# Designing a nanobody against a response regulator receiver domain

The target is a response regulator receiver domain-containing protein from Rhodospirillales bacterium URHD0017.

Target sequence: MTGTRVLVVEDESLLAETLCDLMRDGGCEPVGPAATVAEALRLIEQGGIDVALLDIRLKQETSFAVAYALRQRGIPWLFLTSYAQHQLPDDLGDALLVEKPFSPPALIETVRRLAEGLPCQSSVASRT

Starting nanobody, numbered sequentially along the chain: EVQLVESGGGLVQPGGSLRLSCAASGFLLEYFSMSWVRQAPGKGLEWVSYIASFDGTTNYADSVKGRFTISRDNSKNTLYLQMNSLRAEDTASYYCARVYELRPPRYVWGQGTLVTVSS

A model of the two together, with the target as the first chain:
């Protein structure tokens, strides 16, 4: 079975390389990593992405534009965050969030479920 | 590039102590399971200790339980092996390894550091 192709959008090089290695451990094929919105959008344009991991905060920008491009193409994604999800635009308010630091087996399973269209839960506590 | 560099080996008397270090680069150590393994002169590899990714659950070979402690310092991206009450049979090259969780598991190895316990 061809491995799931996972776009990794992360500007911190050590974490980006770590995420790529973790995706390989999970039997996936990492795409990128992309450190900027522009680079991520170019990779999305090339096609062949099944799911994406987006760090919300990049060096000089957020990854929200990448999320919108993925939505346009029907590609599922999750956000990696160090902060609560209340910083999301309203129309991304239901987006899947995974808090850093994360459990590697949990992240790998979440990526697989997203790629298969299965239900997923955010790792960040919901507002009540 | 993934690299593991061991240090801290040397000559020590029986009953002595050493602390081995394994400096990791190219990845965040806390997200991977890590092991120490050793190879005595002319012998095969022997697993020594394991620390699980993220939650840090540890495990030890029976031959070292109570004497060796595996730990990591995520801020320094470094794995440690504290070796106490050393015995002649602990003489070996010690390697740290990053464990891939594939089936079968795969390892990325350091160059090793020699520990000699001699009376």
């Amino acid at each position: 079975m061809t491995g799931t192709r996972v776009l990794v959008v992360e500007d911190e090089s050590l974490l980006a390389e770590t995420l790529c290695d973790l995706m390989r451990d999970g039997g996936c094929e990492p795409v990128g990593p992309a450190a900027t919105v522009a680079e991520a959008l170019r990779l999305i344009e090339q096609g062949g992405i099944d799911v994406a991991l987006l760090d919300i905060r990049l060096k000089q920008e957020t990854s929200f534009a990448v999320a919108y491009a993925l939505r346009q193409r029907g590609i599922p994604w999750l956000f990696l965050t160090s902060y609560a999800q209340h910083q999301l635009p309203d129309d991304l308010g239901d987006a899947l969030l995974v808090e850093k630091p994360f459990s590697p087996p949990a992240l790998i399973e979440t990526v697989r479920r997203l790629a298969e269209g299965l239900p997923c839960q955010s790792s960040v506590a919901s507002r009540t | 590039e993934v690299q593991l560099v061991e240090s801290g080996g040397g000559l020590v008397q029986p009953g002595g102590s050493l602390r081995l270090s394994c400096a990791a680069s190219g990845f965040l150590l806390e997200y991977f399971s890590m092991s120490w393994v050793r190879q005595a002169p002319g012998k095969g590899l022997e697993w020594v200790s394991y620390i699980a990714s993220f939650d840090g659950t540890t495990n030890y070979a029976d031959s070292v339980k109570g004497r060796f402690t595996i730990s990591r310092d995520n801020s320094k991206n470094t794995l440690y092996l504290q070796m106490n009450s050393l015995r002649a049979e602990d003489t070996a090259s010690y390697y740290c390894a990053r464990v891939y969780e594939l089936r079968p598991p795969r390892y990325v190895w350091g160059q090793g550091t020699l520990v000699t316990v001699s009376s």

All structures and binding changes here are computed predictions, not experimental observations.

Design 1. Does Y100N give a binder at least as good as the starting design? Prediction: yes, it surpasses it. In the binder's CDR3, Y100 rests against target D25, which the smaller asparagine only grazes. Binder F32 also loses its packing against target T18. These thinner contacts don't explain the gain, but a large ring seems unnecessary at position 100. This design becomes the running best.

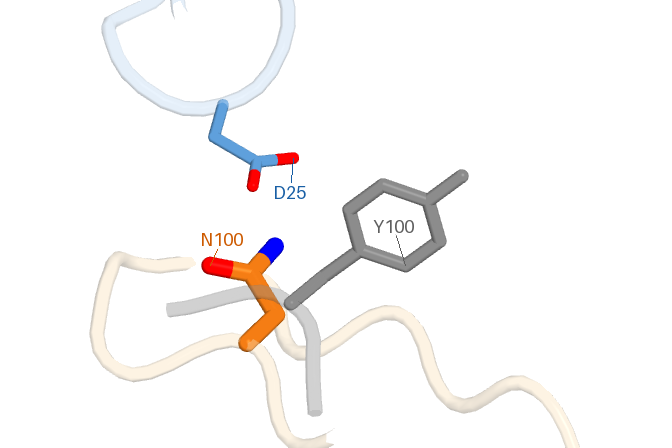
Y100N beside target D25, with the old side chain in gray, the new one in orange and target residues in blue. Here and below, any dashes link polar atoms that lie close in one sampled model; the discussion ignores those that don't recur across predictions.

Design 2. Would the binder bind better or worse after Y31F? Prediction: much worse. Y31, in CDR1, lies against target T18, P101, F102 and P104, spanning a helix and a neighboring loop. With phenylalanine there, the binder has no reliable predicted position on the target. Only the hydroxyl is removed, so it probably matters, though no specific hydrogen bond is evident. Y31 stays.

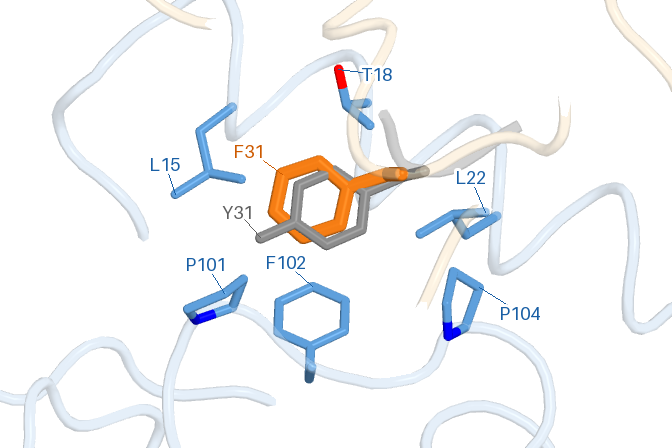
Y31F with target L15, T18, L22, P101, F102 and P104.

Design 3. Would E30L, Y31F and S53I together hurt the binder's grip? Prediction: yes, they would weaken it greatly. Binder E30 only brushes target P101, and S53 in CDR2 sits lightly by target P104 and P105. The variant yields no convincing complex. Y31F does that by itself, so we learn only that the two added hydrophobic side chains don't rescue it. All three are dropped.

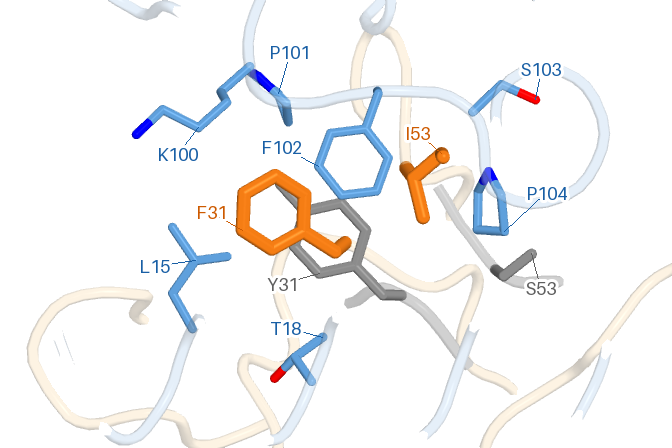
Y31F and S53I near target T18 and the stretch from K100 to P104.

Design 4. Does the F54L and R98K variant improve binding? Prediction: no, it is a large regression. Binder F54 covers target P101 through P104, while binder R98 forms a salt bridge with target D21. Leucine keeps the hydrophobic character and lysine keeps the charge, but both change shape and reach, and no dependable binding arrangement emerges. Either substitution could be responsible, and neither is kept.

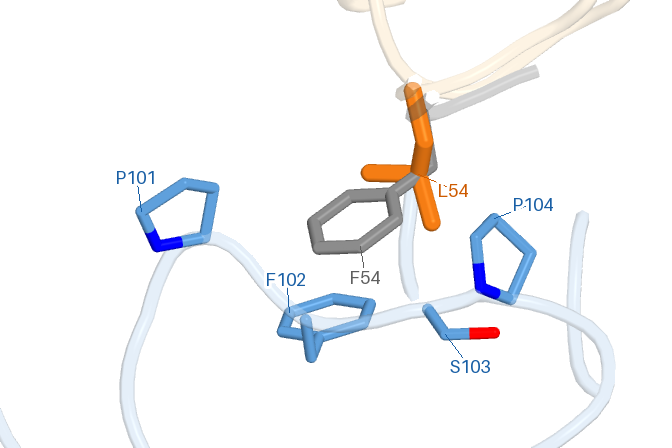
F54L beside target P101, F102, S103 and P104.

Design 5. If F27Q, L28M and F32Y went into CDR1, would the complex be more or less stable? Prediction: less stable. Binder F27 skims target L14, T18 and D21, whereas Q27 packs against D21 and hydrogen-bonds to it. Y32 also hydrogen-bonds to D21, keeps F32's contact with target L22 and adds T18. However, M28 lacks L28's packing against T18, and binder F54 loses target P104. The new hydrogen bonds apparently don't repay what is lost, and the set is discarded.

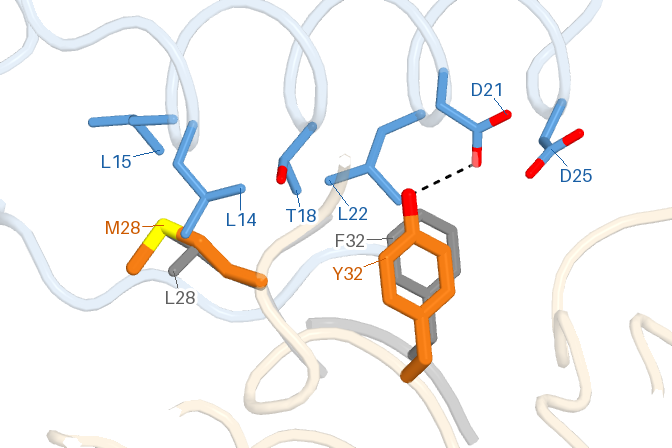
L28M and F32Y along target L14, L15, T18, D21, L22 and D25.

Design 6. I need a binder at least as good as the running best. Does L28F clear that bar? Prediction: no, it falls short. Binder L28 nestles against target L14, L15 and T18, with a backbone hydrogen bond to T18. Phenylalanine preserves that bond and both leucine contacts but stops packing against T18, just as methionine did. Leucine's compact, branched shape seems to fit this helix surface better, so it remains.

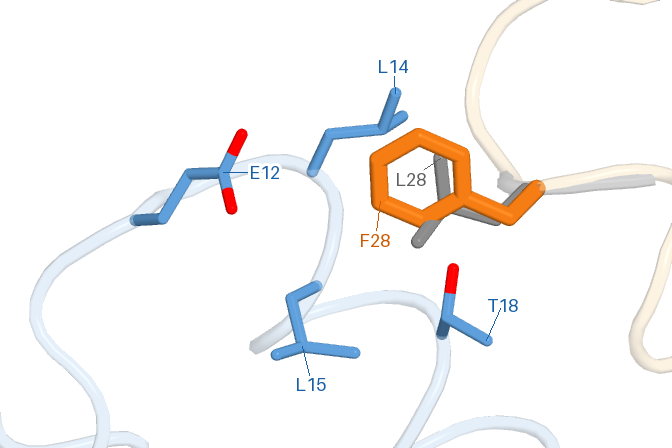
L28F with target E12, L14, L15 and T18.

Design 7. Would binding be better or worse after L28P, Y31R and F32I? Prediction: far worse. These replace three CDR1 side chains that together cover target L14, L15, T18, D21, L22 and the loop around P101. Proline constrains the backbone, arginine brings charge to a largely nonpolar patch, and isoleucine removes a ring. Any of these could be why the binder's placement becomes uncertain. None is carried forward.

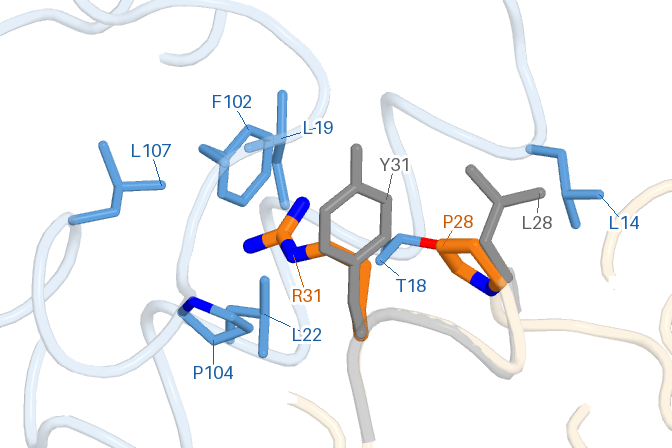
Y31R and L28P, overlaid on the earlier design's pose, near target L14, T18, L22, F102 and P104.

Design 8. Would E30P hurt the binder's hold on the target? Prediction: yes, it would weaken binding. Binder E30 makes glancing contact with target P101, and proline makes no lasting contact at all. So small a loss may not be the whole story, since proline could also bend CDR1 right next to Y31. The running best keeps E30.

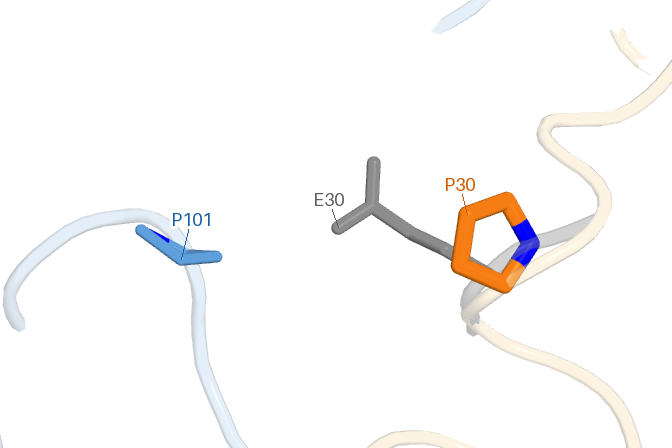
E30P near target P101.

Design 9. Is R98S an improvement in binding? Prediction: no, a severe regression. Serine has neither the charge nor the length to reproduce binder R98's salt bridge with target D21, and the complex can no longer be modelled with confidence. As a lone substitution, it points to R98 as an anchor. The arginine is retained.

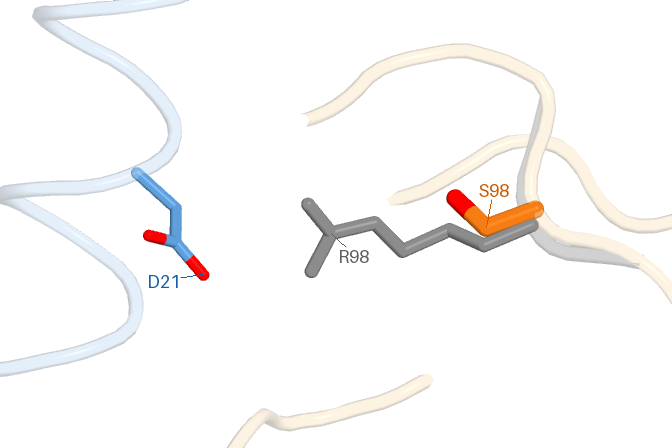
R98S, overlaid on the earlier design's pose, with target D21.

Design 10. With E101Y in the binder, would the complex be more or less stable? Prediction: more stable. E101, in CDR3, has no consistent contact with the target. Tyrosine settles against target L22, D25, P104, P105 and I108, and gains a backbone hydrogen bond to D25. Binder F32 gives up target D21 and binder F54 gives up target P104, but the trade looks worthwhile. The ring likely suits this mostly nonpolar patch between helices, and removing a negative charge near D25 may help too. This is the new running best.

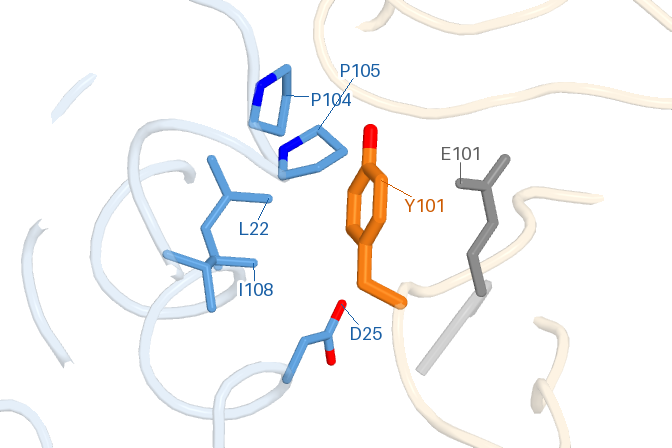
E101Y among target L22, D25, P104, P105 and I108.

Design 11. Does a variant with F54I, N100S and L102K at least match the running best? Prediction: yes, and it surpasses it. Binder F54 presses on target P101, F102 and S103, while isoleucine touches P101, F102 and P104 only lightly. Binder S100 eases away from target D25, and K102 keeps the D25 contact that L102 made. A positive charge beside that aspartate is plausibly helpful, although no salt bridge appears. The credit can't be divided, and all three join the running best.

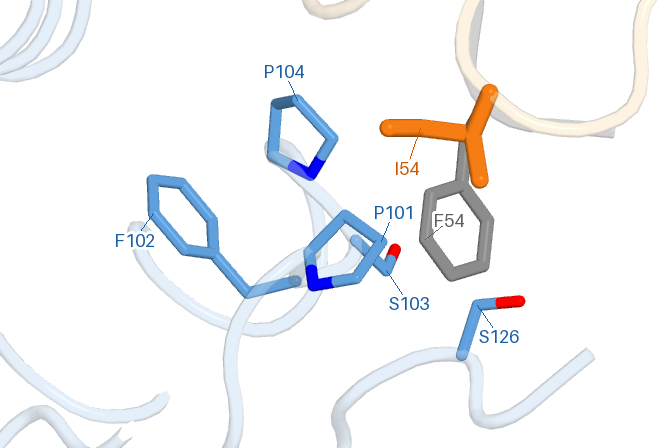
F54I with target P101, F102, S103, P104 and S126.

Design 12. Would the binder do better or worse with P104G and Y107S in its CDR3? Prediction: much worse. Neither position holds a steady contact with the target before or after, so contacts don't explain the drop. Trading a rigid proline for glycine and a large ring for serine may loosen the loop that presents binder Y101. Both are set aside.

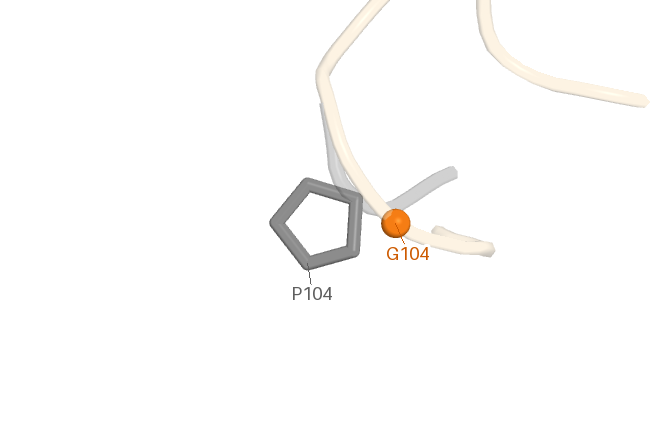
The binder's P104G substitution, with no target residue close enough to draw.

Design 13. Would E30M and P105R in the binder harm its grip? Prediction: no, binding should hold about steady. Methionine packs against target P101, which E30 only brushed, while binder position 105 stays out of regular contact as either proline or arginine. The closer packing brings no net gain in this pairing, and the running best is unchanged.

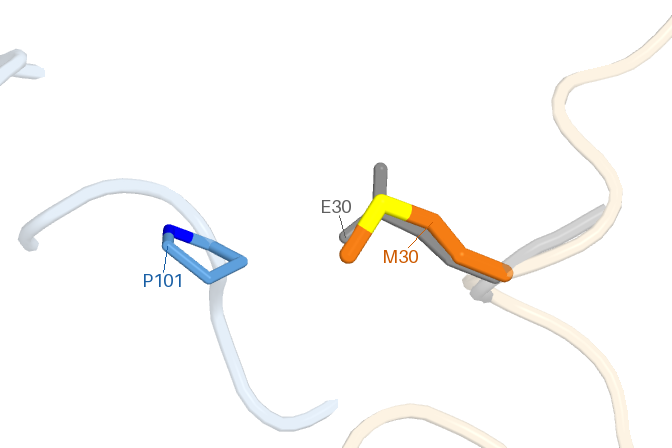
E30M beside target P101.

Design 14. Do S33P and T57S improve binding? Prediction: yes, they are an improvement. Binder positions 33 in CDR1 and 57 in CDR2 make no sustained target contact in either form, so the interface offers no direct explanation. Proline might steady the backbone just after Y31 and F32, but its effect can't be separated from that of T57S. Both enter the running best.

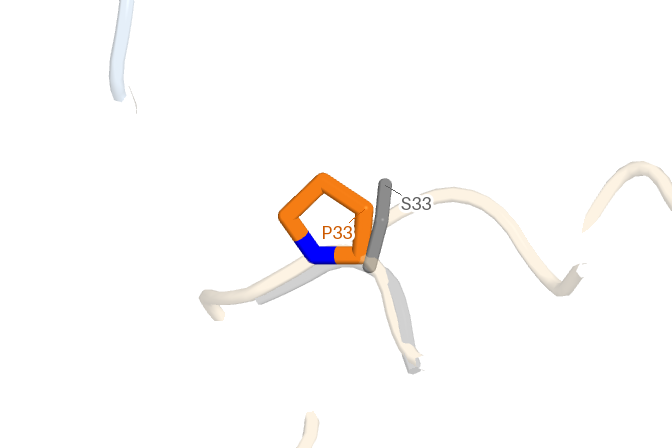
The binder's S33P substitution, with no target residue near enough to show.

Design 15. If K102N went into the binder, would the complex gain or lose stability? Prediction: it would be about equally stable. Asparagine lies against target D25, just as lysine does. The positive charge therefore seems dispensable, which weakens the electrostatic explanation for design 11. With nothing gained, K102 stays.

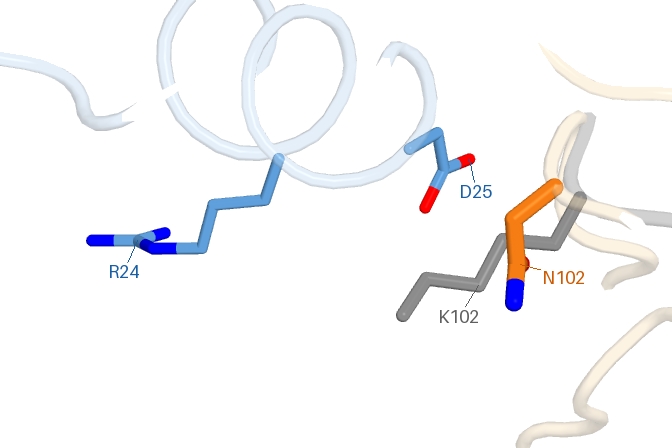
K102N next to target R24 and D25.

Design 16. Does the I54V, Y101R and K102Y variant meet the bar set by the running best? Prediction: no, it falls far short. Binder I54 now packs against target F102, which the shorter valine only skims. Binder Y101 reaches target L22, D25, P104 and P105, but arginine retains just P105 and loses the backbone hydrogen bond. Binder Y102 keeps D25 and adds target I108. Losing the ring at 101 is the likeliest cause, given design 10, though it isn't isolated here. None of the three is adopted.

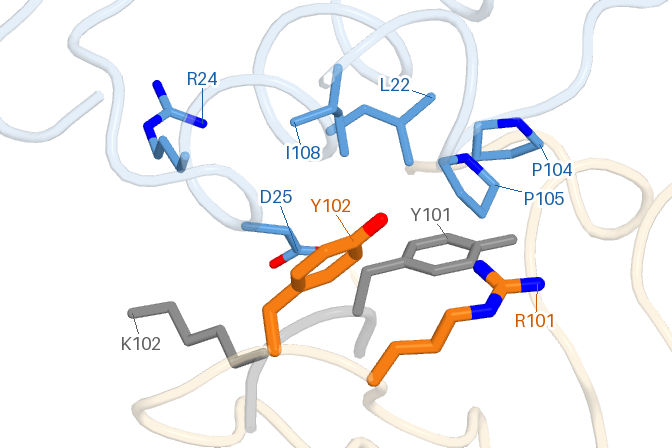
Y101R and K102Y with target L22, R24, D25, P104, P105 and I108.

Design 17. Would binding be better or worse after F27L? Prediction: considerably worse. Binder F27 makes only faint contact with target L14, T18 and D21. Leucine does the same and also grazes E17, while binder F32 regains packing against T18. Nothing in these contacts accounts for so large a fall. The phenylalanine may support CDR1's shape from within, and it is kept.

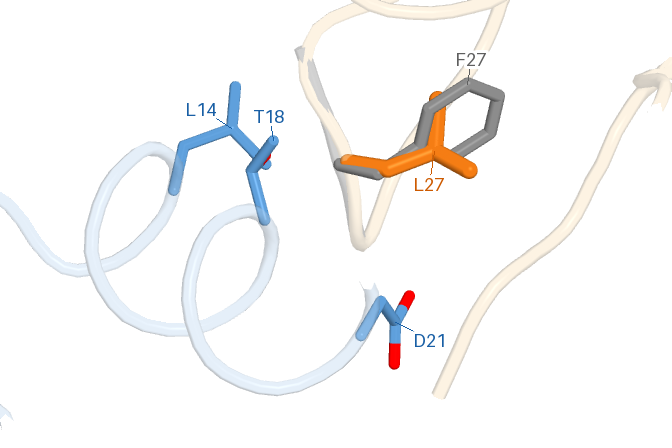
F27L near target L14, T18 and D21.

Design 18. Would L28P and E30Y hurt the binder's grip? Prediction: yes, they would weaken it sharply. Binder P28 packs against target L14 and T18 but loses L15 and the backbone hydrogen bond to T18, perhaps because proline has no amide hydrogen to donate. Binder Y30 sits more firmly on target P101 than E30 does. Elsewhere, binder Y31 loses T18, while F32, I54 and Y101 pick up target T18, P104 and I108, respectively. Disruption at position 28 is a reasonable suspect, but E30Y may contribute. Both are left out.

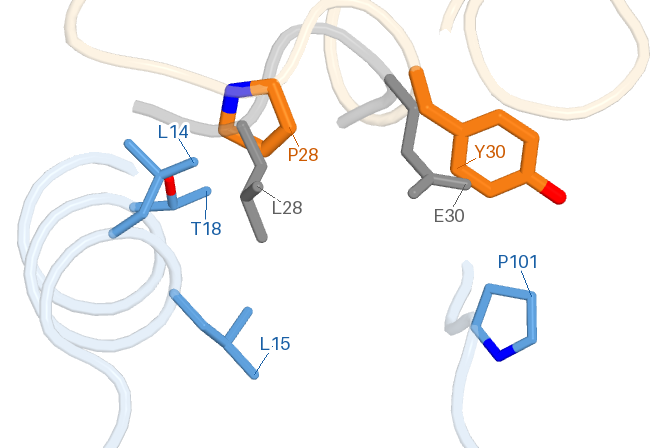
L28P and E30Y with target L14, L15, T18 and P101.

The best design overall is design 14, which differs from the start by S33P, F54I, T57S, Y100S, E101Y and L102K. Its interface is modelled with confidence, and it is predicted to bind far better than the starting nanobody.

Final sequence: EVQLVESGGGLVQPGGSLRLSCAASGFLLEYFPMSWVRQAPGKGLEWVSYIASIDGSTNYADSVKGRFTISRDNSKNTLYLQMNSLRAEDTASYYCARVSYKRPPRYVWGQGTLVTVSS

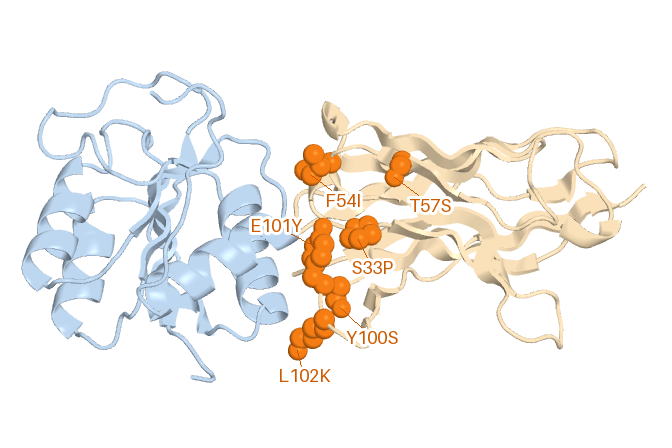
The whole final complex, with the target in pale blue, the binder in pale orange and side chains that differ from the start as orange spheres.

So what does this target want from a binder? The predictions favor shaped, largely nonpolar packing along its L14 to D25 helix and its P101 to P105 stretch, together with a salt bridge. In CDR1, that means leucine at 28 against target L14 and L15, with a backbone hydrogen bond to T18. It also means tyrosine at 31, hydroxyl included, reaching from T18 to P104, and phenylalanine at 32 on target L22, though 32 was never changed alone. In CDR3, they favor arginine at 98 for target D21 and tyrosine at 101 across target L22, D25, P104 and P105.

Other binder positions look more forgiving. Isoleucine serves at 54 against target F102, a small polar residue suits 100, and 102 accepts lysine or asparagine beside target D25. The predictions argue against proline at 28 or 30, and against assuming that extra contacts or hydrogen bonds mean a gain. They also favor keeping binder F27, the P104 and Y107 pair, and the P33 and S57 pair, which appear to matter despite making little or no contact with the target.